Client: My target is a VapC-family toxin from Bacteroidota, the toxin half of a type II toxin-antitoxin system, and I have a nanobody to improve against it. What chemical problem does the site pose?

Consultant: It is a greasy surface with charges around it. Oily and aromatic side chains need covering, while nearby acidic and basic groups penalize a binder that puts the wrong charge, or none, beside them. Bear in mind that the structures and every change in binding discussed here are computed; none has been measured.

Client: Here are the sequences. I number each chain sequentially from its first residue, not by an antibody scheme.

Target: MEQRYLIDTNVIIDNFGNKLTEKGKMLLYSVDVIISAVTKIELLGWMNATEMQLLPLYAFIDIATILPIDDAVIEKTITIRQTKKIALGDAIISATALVHNLTIISRNTSDFKNIDNLMVVNPYED
Starting nanobody: DVQLQASGGGSVQAGGSLRLSCVASQNISDFYILGWYRQVPGSQRERVALIFGQRPSYAGSVEGRFTISRDNAKNSIYLQMNNLKPEDSAVYYCRAIGPEDYWGQGTQVTVSS

A model of the two together, with the target as the first chain:
């Protein structure tokens, strides 16, 4: 079966800042671009962002599949937050991954570590 | 900085084919998104085809007729345009997006009925 991924905000920012490792780039370039609606908000919701900073992000959003915060994601987010202290954004991203059977690509795997059945990979680790 | 040189435009009859090329001055493996846009006078540039890694994406109006490809060894991207229609007439621009966003100078495609 083809493994599909949900890409977290910091990985996308680091790619455009040329901060990913070569292995991170190889992973990111080999997968479908799937992101949460939370990730779109975080990427484009910069106060005082310059046009130069936003231009590549708009192109990235144009090729991305953006998964909505629909009823299934909302219900899963509620369940997660009832059982674990977690930031709302991370809870929504975790719920989106679980509902859609996706593995999260993120630098901060510790934020997701204690969520049952959630798969996370760190593209910065060898 | 990066320079993109687009070529391969010209005049063809409807139903004909053209192949556009865009040569970059540096390694195209350094870019996240590569692609082609087109513009008719008085309109904004519109997306034609993008490639992310090895995965192409097409505007609905060209899907099935156009094929984008890349050749990292030649620092080039291509647009094979088949079954051309008069509404495909435009200036075609290549684009490369990495840490920064670069555009080529464009190549004219004219399709006569």
């Amino acid at each position: 079966m083809e493994q599909r991924y949900l890409i977290d905000t910091n990985v996308i920012i680091d790619n455009f800042g040329n901060k990913l490792t070569e292995k991170g780039k190889m992973l990111l370039y080999s997968v479908d671009v799937i992101i949460s609606a939370v990730t779109k908000i975080e990427l484009l919701g910069w106060m005082n962002a310059t046009e130069m900073q936003l231009l590549p992000l708009y192109a990235f959003i144009d090729i991305a599949t953006i998964l909505p915060i629909d009823d299934a994601v909302i219900e899963k987010t509620i369940t997660i937050r009832q059982t674990k202290k977690i930031a709302l954004g991370d809870a929504i991203i975790s719920a989106t991954a679980l509902v859609h059977n996706l593995t999260i690509i993120s630098r901060n795997t510790s934020d997701f570590k204690n969520i049952d059945n959630l798969m996370v990979v760190n593209p910065y680790e060898d | 900085d990066v320079q993109l040189q687009a070529s391969g435009g010209g005049s063809v009859q409807a139903g004909g084919s053209l192949r556009l090329s865009c040569v970059a001055s540096q390694n195209i493996s350094d870019f996240y998104i590569l692609g082609w846009y087109r513009q008719v006078p008085g309109s904004q540039r519109e997306r034609v085809a993008l490639i992310f890694g090895q995965r192409p994406s097409y505007a609905g109006s060209v899907e099935g007729r156009f094929t984008i490809s890349r050749d990292n060894a030649k620092n080039s991207i291509y647009l094979q345009m088949n079954n051309l229609k008069p509404e495909d007439s435009a200036v075609y621009y290549c684009r490369a997006i990495g840490p920064e966003d670069y555009w080529g100078q464009g190549t004219q495609v004219t399709v006569s009925s």

Consultant: On the target, the greasy part includes Phe16, Leu28, Tyr29, Val33, Ala59, Phe60 and Ile63. Lys25, Asp32 and Asp62 supply charge around it. For your starting nanobody, the model cannot settle on a reliable placement, so its contacts are unknown.

Client: Begin with Q54I, in the binder's CDR2.

Consultant: It is predicted to be tolerated, with no real gain or loss, so the working design stays as it is. The change swaps a polar side chain for an oily one, but neither version has a dependable pose, so no contact can explain the result.

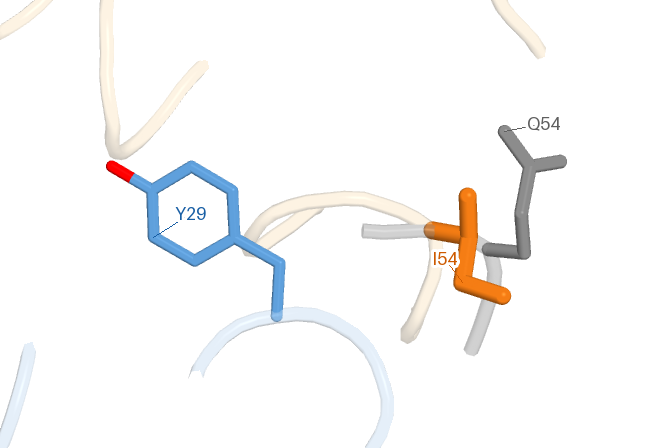
Close-up of Q54I, with the old side chain in gray, the new one in orange and target residue Tyr29 in blue. The close-ups each come from a single predicted structure, whose polar contacts are dashed; the discussion ignores those that don't recur across predictions.

Client: Next, I33T/D101I, which pairs a CDR1 change with one in CDR3.

Consultant: This variant is predicted to be damaging, and the working design is kept. Thr33 is smaller and more polar than Ile33, while Ile101 gives up the negative charge of Asp101. Without a trustworthy pose before or after, the loss can't be assigned to either change.

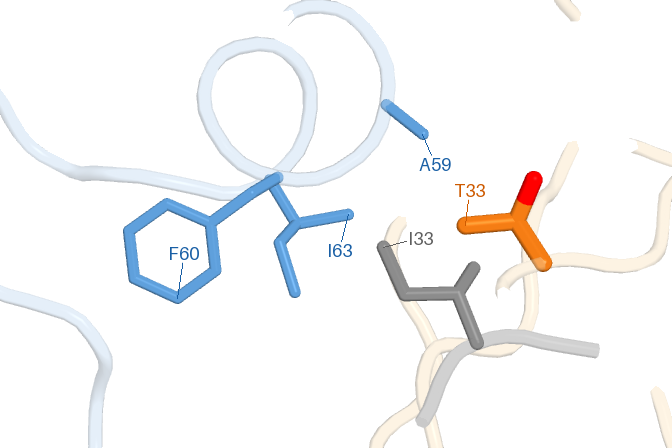
Close-up of I33T, with target residues Ala59, Phe60 and Ile63.

Client: What about F52I/R55Y, both in CDR2?

Consultant: The modelled interaction gets weaker, so neither change is carried forward. One removes an aromatic ring and the other a positive charge. Either could matter, but the placement is still undefined and the two aren't separated.

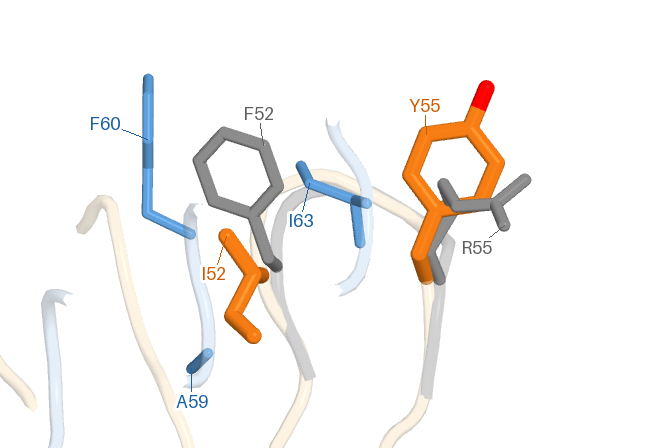
Close-up of F52I/R55Y, with the old binder laid onto the new pose and target residues Ala59, Phe60 and Ile63.

Client: Then R55Y/R95M, in CDR2 and CDR3?

Consultant: Again a predicted loss, and the working design stands. Both changes remove a positive charge from the binder, which may be unhelpful near an acidic target residue. That is only a guess, since no reliable contacts are available for either arginine.

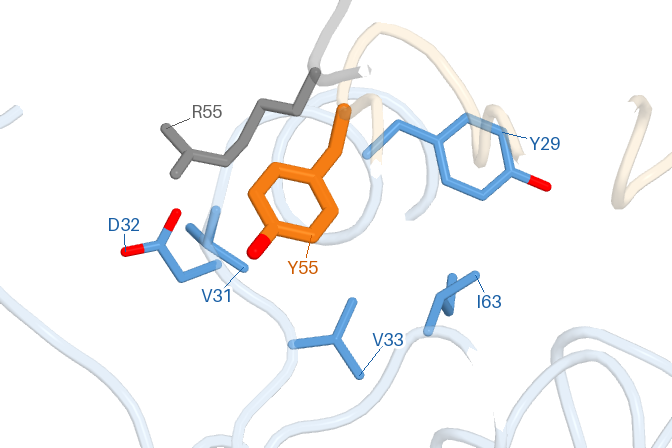
Close-up of R55Y, with target residues Tyr29, Val31, Asp32, Val33 and Ile63.

Client: And F52Y alone?

Consultant: Predicted to be neutral; the working design doesn't change. Tyrosine keeps the aromatic ring and adds a hydroxyl, a modest alteration that may explain the small effect. The model still offers no firm pose to check that against.

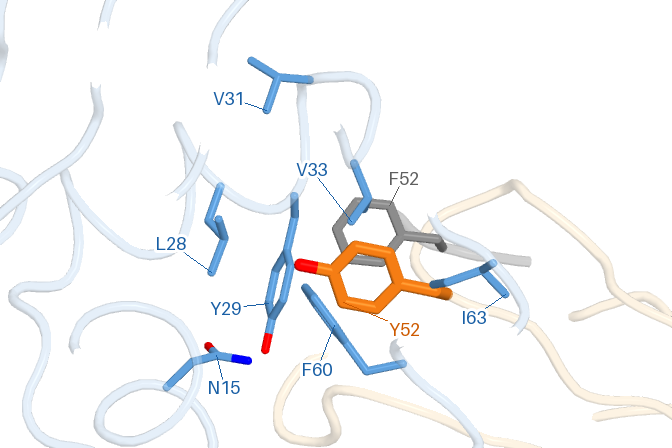
Close-up of F52Y, with target residues Asn15, Leu28, Tyr29, Val31, Val33, Phe60 and Ile63.

Client: Now S29F, in CDR1.

Consultant: This is predicted to be strongly advantageous, and Phe29 joins the working design. The model now finds a credible placement, yet Phe29 itself only grazes the target's Tyr29. So the direct contact doesn't account for so large a gain.

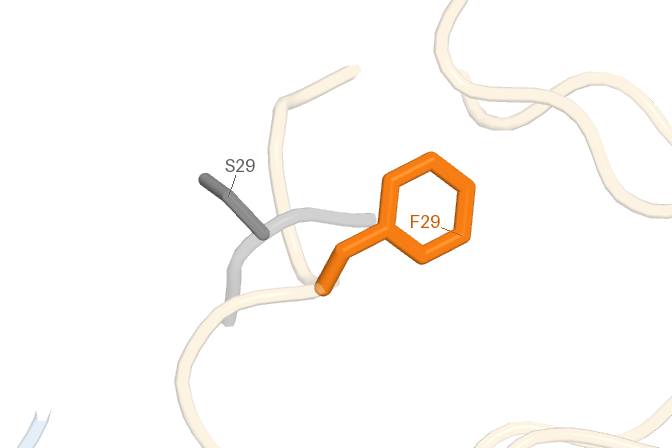
Close-up of S29F, where no target residue lies near enough to be drawn.

Client: With Phe29 in place, consider F31V/G98L, in CDR1 and CDR3.

Consultant: The modelled interaction gets far weaker, and the variant is dropped. In the working design, the binder's Phe31 lies against the target's Lys25, and Gly98 sits at the edge of Phe16. With Val31 and Leu98 the reliable pose disappears. Valine's smaller, non-aromatic side chain may cover Lys25 poorly, but Leu98 could equally be at fault.

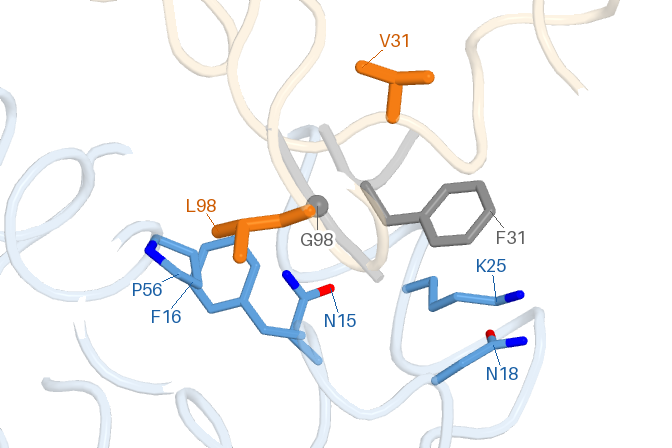
Close-up of F31V/G98L, with the variant laid onto the earlier design's pose and target residues Asn15, Phe16, Asn18, Lys25 and Pro56.

Client: I33E/R55Y, in CDR1 and CDR2?

Consultant: Predicted to be severely damaging, so the working design remains. Ile33 had been nestled among the target's Phe16, Ala59, Phe60 and Ile63, and the side chain of Arg55 had hydrogen-bonded to the backbone of Ile63 and to Thr65. No dependable pose survives the pair. A charged glutamate is a likely misfit in such oily surroundings, though the loss of Arg55 may contribute.

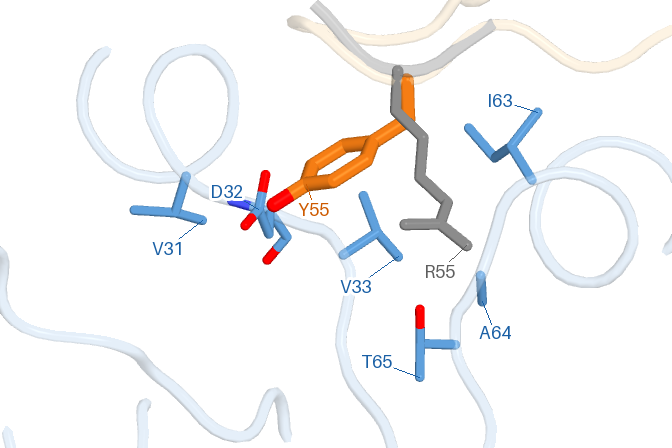
Close-up of R55Y, with the variant laid onto the earlier design's pose and target residues Val31, Asp32, Val33, Ile63, Ala64 and Thr65.

Client: Try F52I by itself.

Consultant: A large predicted loss, this time traceable to one change; Phe52 stays. Its ring had rested on the target's Val33 and Ile63, and with Ile52 the placement is no longer reliable. Isoleucine is oily too, so the likely shortfall is the size or aromaticity of the ring.

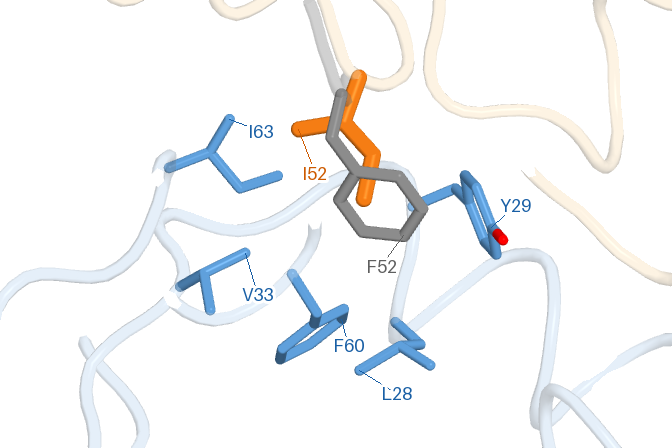
Close-up of F52I, with target residues Leu28, Tyr29, Val33, Phe60 and Ile63.

Client: L50Y, also in CDR2?

Consultant: The variant is predicted to be damaging, and Leu50 is retained. Curiously, Leu50 touches only the target's Ala59, whereas Tyr50 reaches Ala59, Asp62 and Ile63. The contact list doesn't explain the loss; perhaps the bulkier, more polar side chain fits less comfortably.

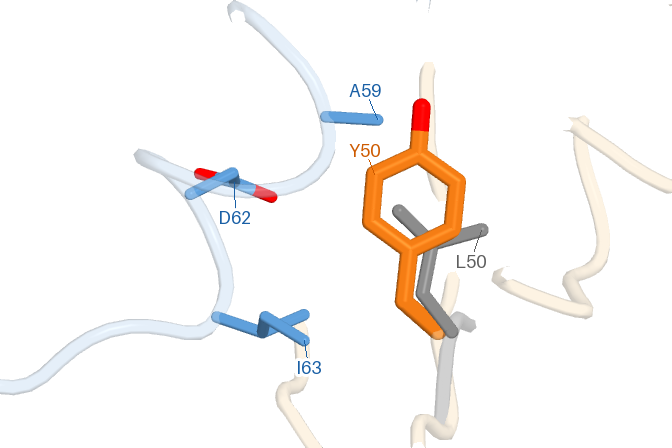
Close-up of L50Y, with target residues Ala59, Asp62 and Ile63.

Client: Let's return to Q54I, now alongside Phe29.

Consultant: Here it is predicted to be strongly advantageous, and Ile54 enters the working design. Gln54 had only skimmed the target's Tyr29, while Ile54 packs against Ser30 and Val31. An oily side chain probably suits Val31 better than a polar one. Elsewhere, Phe52 gains Asn15 but gives up Ile63, and Ser57 loses a hydrogen bond to the backbone of Asp62. The same change was neutral before Phe29 was present, so its value depends on context.

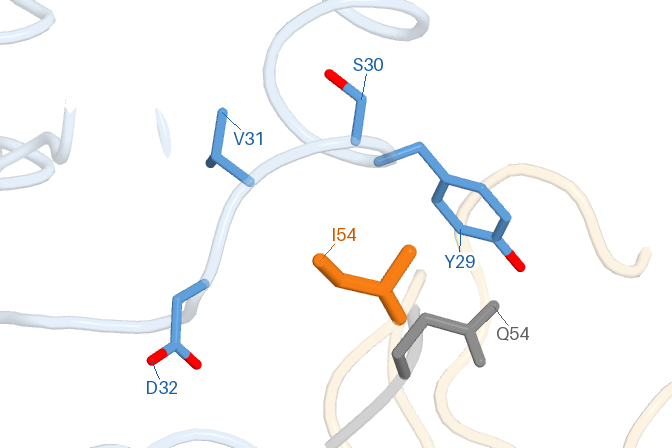
Close-up of Q54I in the design carrying Phe29, with target residues Tyr29, Ser30, Val31 and Asp32.

Client: G53I/R55M, two CDR2 neighbors?

Consultant: The modelled interaction gets much weaker, and the working design is unchanged. Ile53 does pack on the target's Tyr29, where Gly53 had little contact. But Met55 keeps only packing, on Asp32 and Val33, and forfeits Arg55's salt bridge to Asp32 and its hydrogen bonds to Thr65 and the backbone of Ile63. Losing the positive charge beside Asp32 is a plausible cause, although Ile53 isn't cleared.

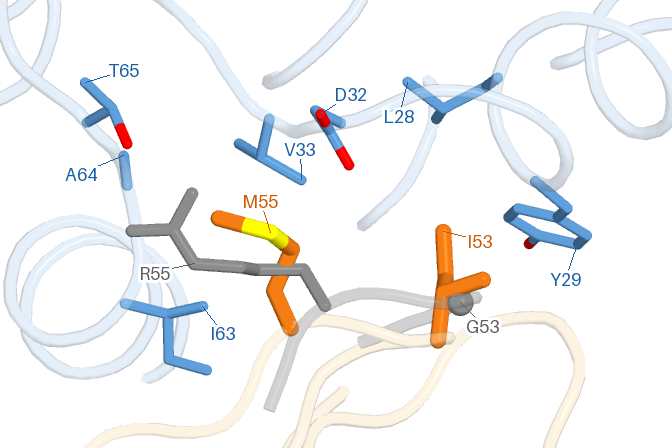
Close-up of G53I/R55M, with target residues Leu28, Tyr29, Asp32, Val33, Ile63, Ala64 and Thr65.

Client: I54K/R55K?

Consultant: Predicted to be tolerated, with no clear gain, so Ile54 and Arg55 stay. Lys54 merely brushes the target's Tyr29 and Ser30 and loses the packing on Val31. Lys55 preserves the salt bridge to Asp32 and the hydrogen bond to Thr65, and now hydrogen-bonds to the backbone of Val33 instead of Ile63. Keeping the positive charge at 55 may help explain the mild result, but the pair hides each change's own effect.

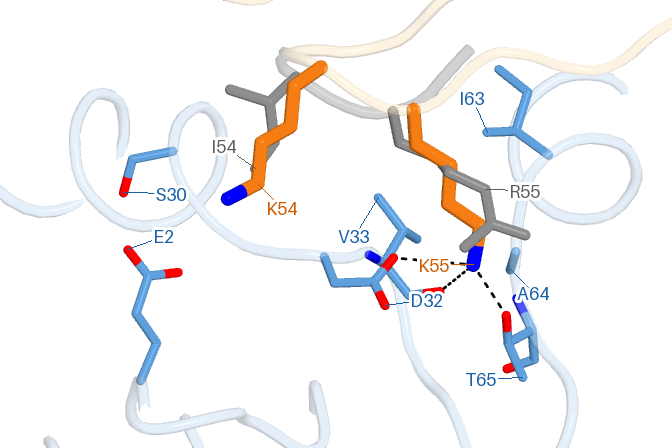
Close-up of I54K/R55K, with target residues Glu2, Ser30, Asp32, Val33, Ile63, Ala64 and Thr65.

Client: D30F/R55K, joining CDR1 and CDR2?

Consultant: The pair brings a plain predicted gain, and both changes are carried forward. Asp30 had sat near the target's Glu22, two negative charges together; Phe30 instead packs on Lys25 and Tyr29. Lys55 again holds its salt bridge to Asp32. Removing the like-charge clash is a reasonable explanation, but this variant alone can't divide the credit.

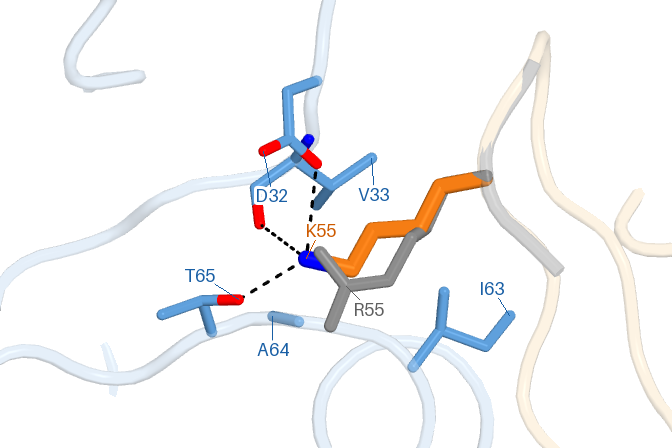
Close-up of R55K, with target residues Asp32, Val33, Ile63, Ala64 and Thr65.

Client: D101Y, in CDR3?

Consultant: It is predicted to be highly damaging, and Asp101 remains. Asp101 packs on the target's Leu55; Tyr101 touches Met52, Leu55 and Pro56 and adds a hydrogen bond to the backbone of Met52. Those extra contacts don't explain a loss. Meanwhile Phe31 gives up its packing on Asn15 and Leu20, so the larger side chain may disturb the interface elsewhere.

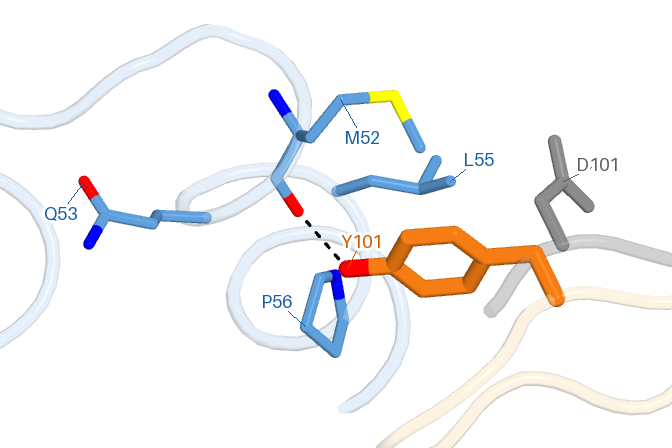
Close-up of D101Y, with target residues Met52, Gln53, Leu55 and Pro56.

Client: F52I/K55R, in CDR2?

Consultant: A large predicted loss, and the working design holds. Phe52 now spans the target's Asn15, Phe16, Leu28, Tyr29, Val33, Phe60 and Ile63, and Lys55 pairs with Asp32. The variant has no reliable pose. Ile52 is the likelier cause, since it also failed alone, and Arg55 had served in earlier working designs.

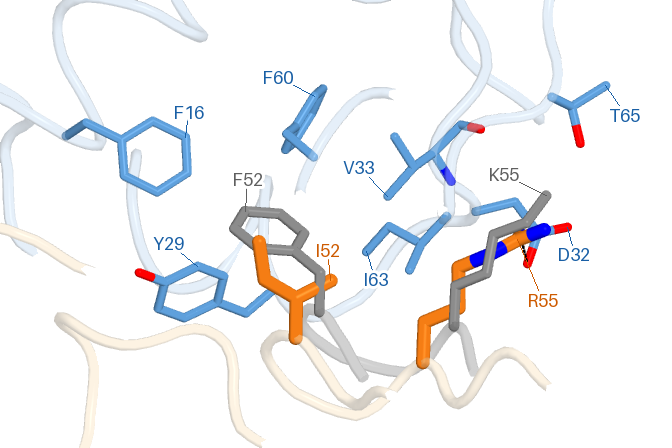
Close-up of F52I/K55R, with target residues Phe16, Tyr29, Asp32, Val33, Phe60, Ile63 and Thr65.

Client: So where does the working design end up?

Consultant: The best design overall is the one with S29F, D30F, Q54I and R55K, predicted to be far better than the start and now with a confident modelled interface.

Final nanobody: DVQLQASGGGSVQAGGSLRLSCVASQNIFFFYILGWYRQVPGSQRERVALIFGIKPSYAGSVEGRFTISRDNAKNSIYLQMNNLKPEDSAVYYCRAIGPEDYWGQGTQVTVSS

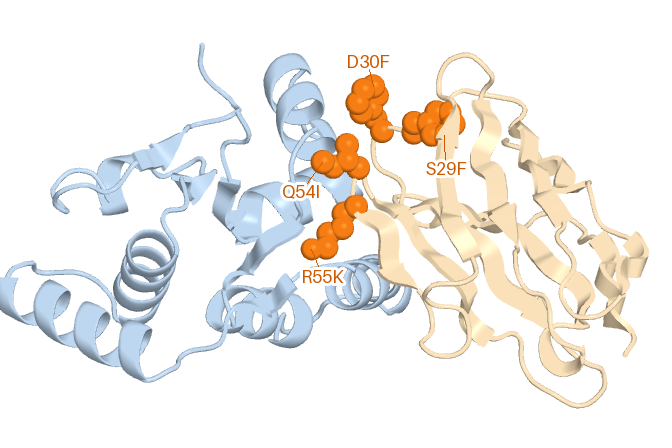
The whole final complex, with the target in pale blue, the binder in pale orange and the side chains that differ from the start as orange spheres.

Client: What, then, does this target want from a binder?

Consultant: The predictions favor a broad aromatic at 52, the center of the greasy contact: isoleucine fails there, while tyrosine looked neutral only before a pose was defined. They favor an oily side chain at 33, among Phe16, Ala59, Phe60 and Ile63; threonine and glutamate both came with losses, though always beside another change. Leucine at 50 is preferred to tyrosine.

Around that core, position 55 wants a positive charge facing Asp32. Lysine and arginine both serve, whereas every variant with tyrosine or methionine there lost ground, each time with a second change. Phenylalanines at 30 and 31 suit Lys25 and its neighbors, with the evidence again from paired changes. Isoleucine at 54 helps once Phe29 is present, and Phe29 itself helps for reasons the contacts leave open.

Avoid negative charge near Glu22, and avoid replacing Asp101, where tyrosine hurt alone and isoleucine hurt in a pair. Arg47, which forms a salt bridge with Asp62, and Ile97, which packs on Leu55 and Pro56, also belong to the modelled interface, but neither was varied, so their importance is untested. Above all, don't simply count contacts: Tyr50 and Tyr101 each touched more of the target and were still predicted to bind less well.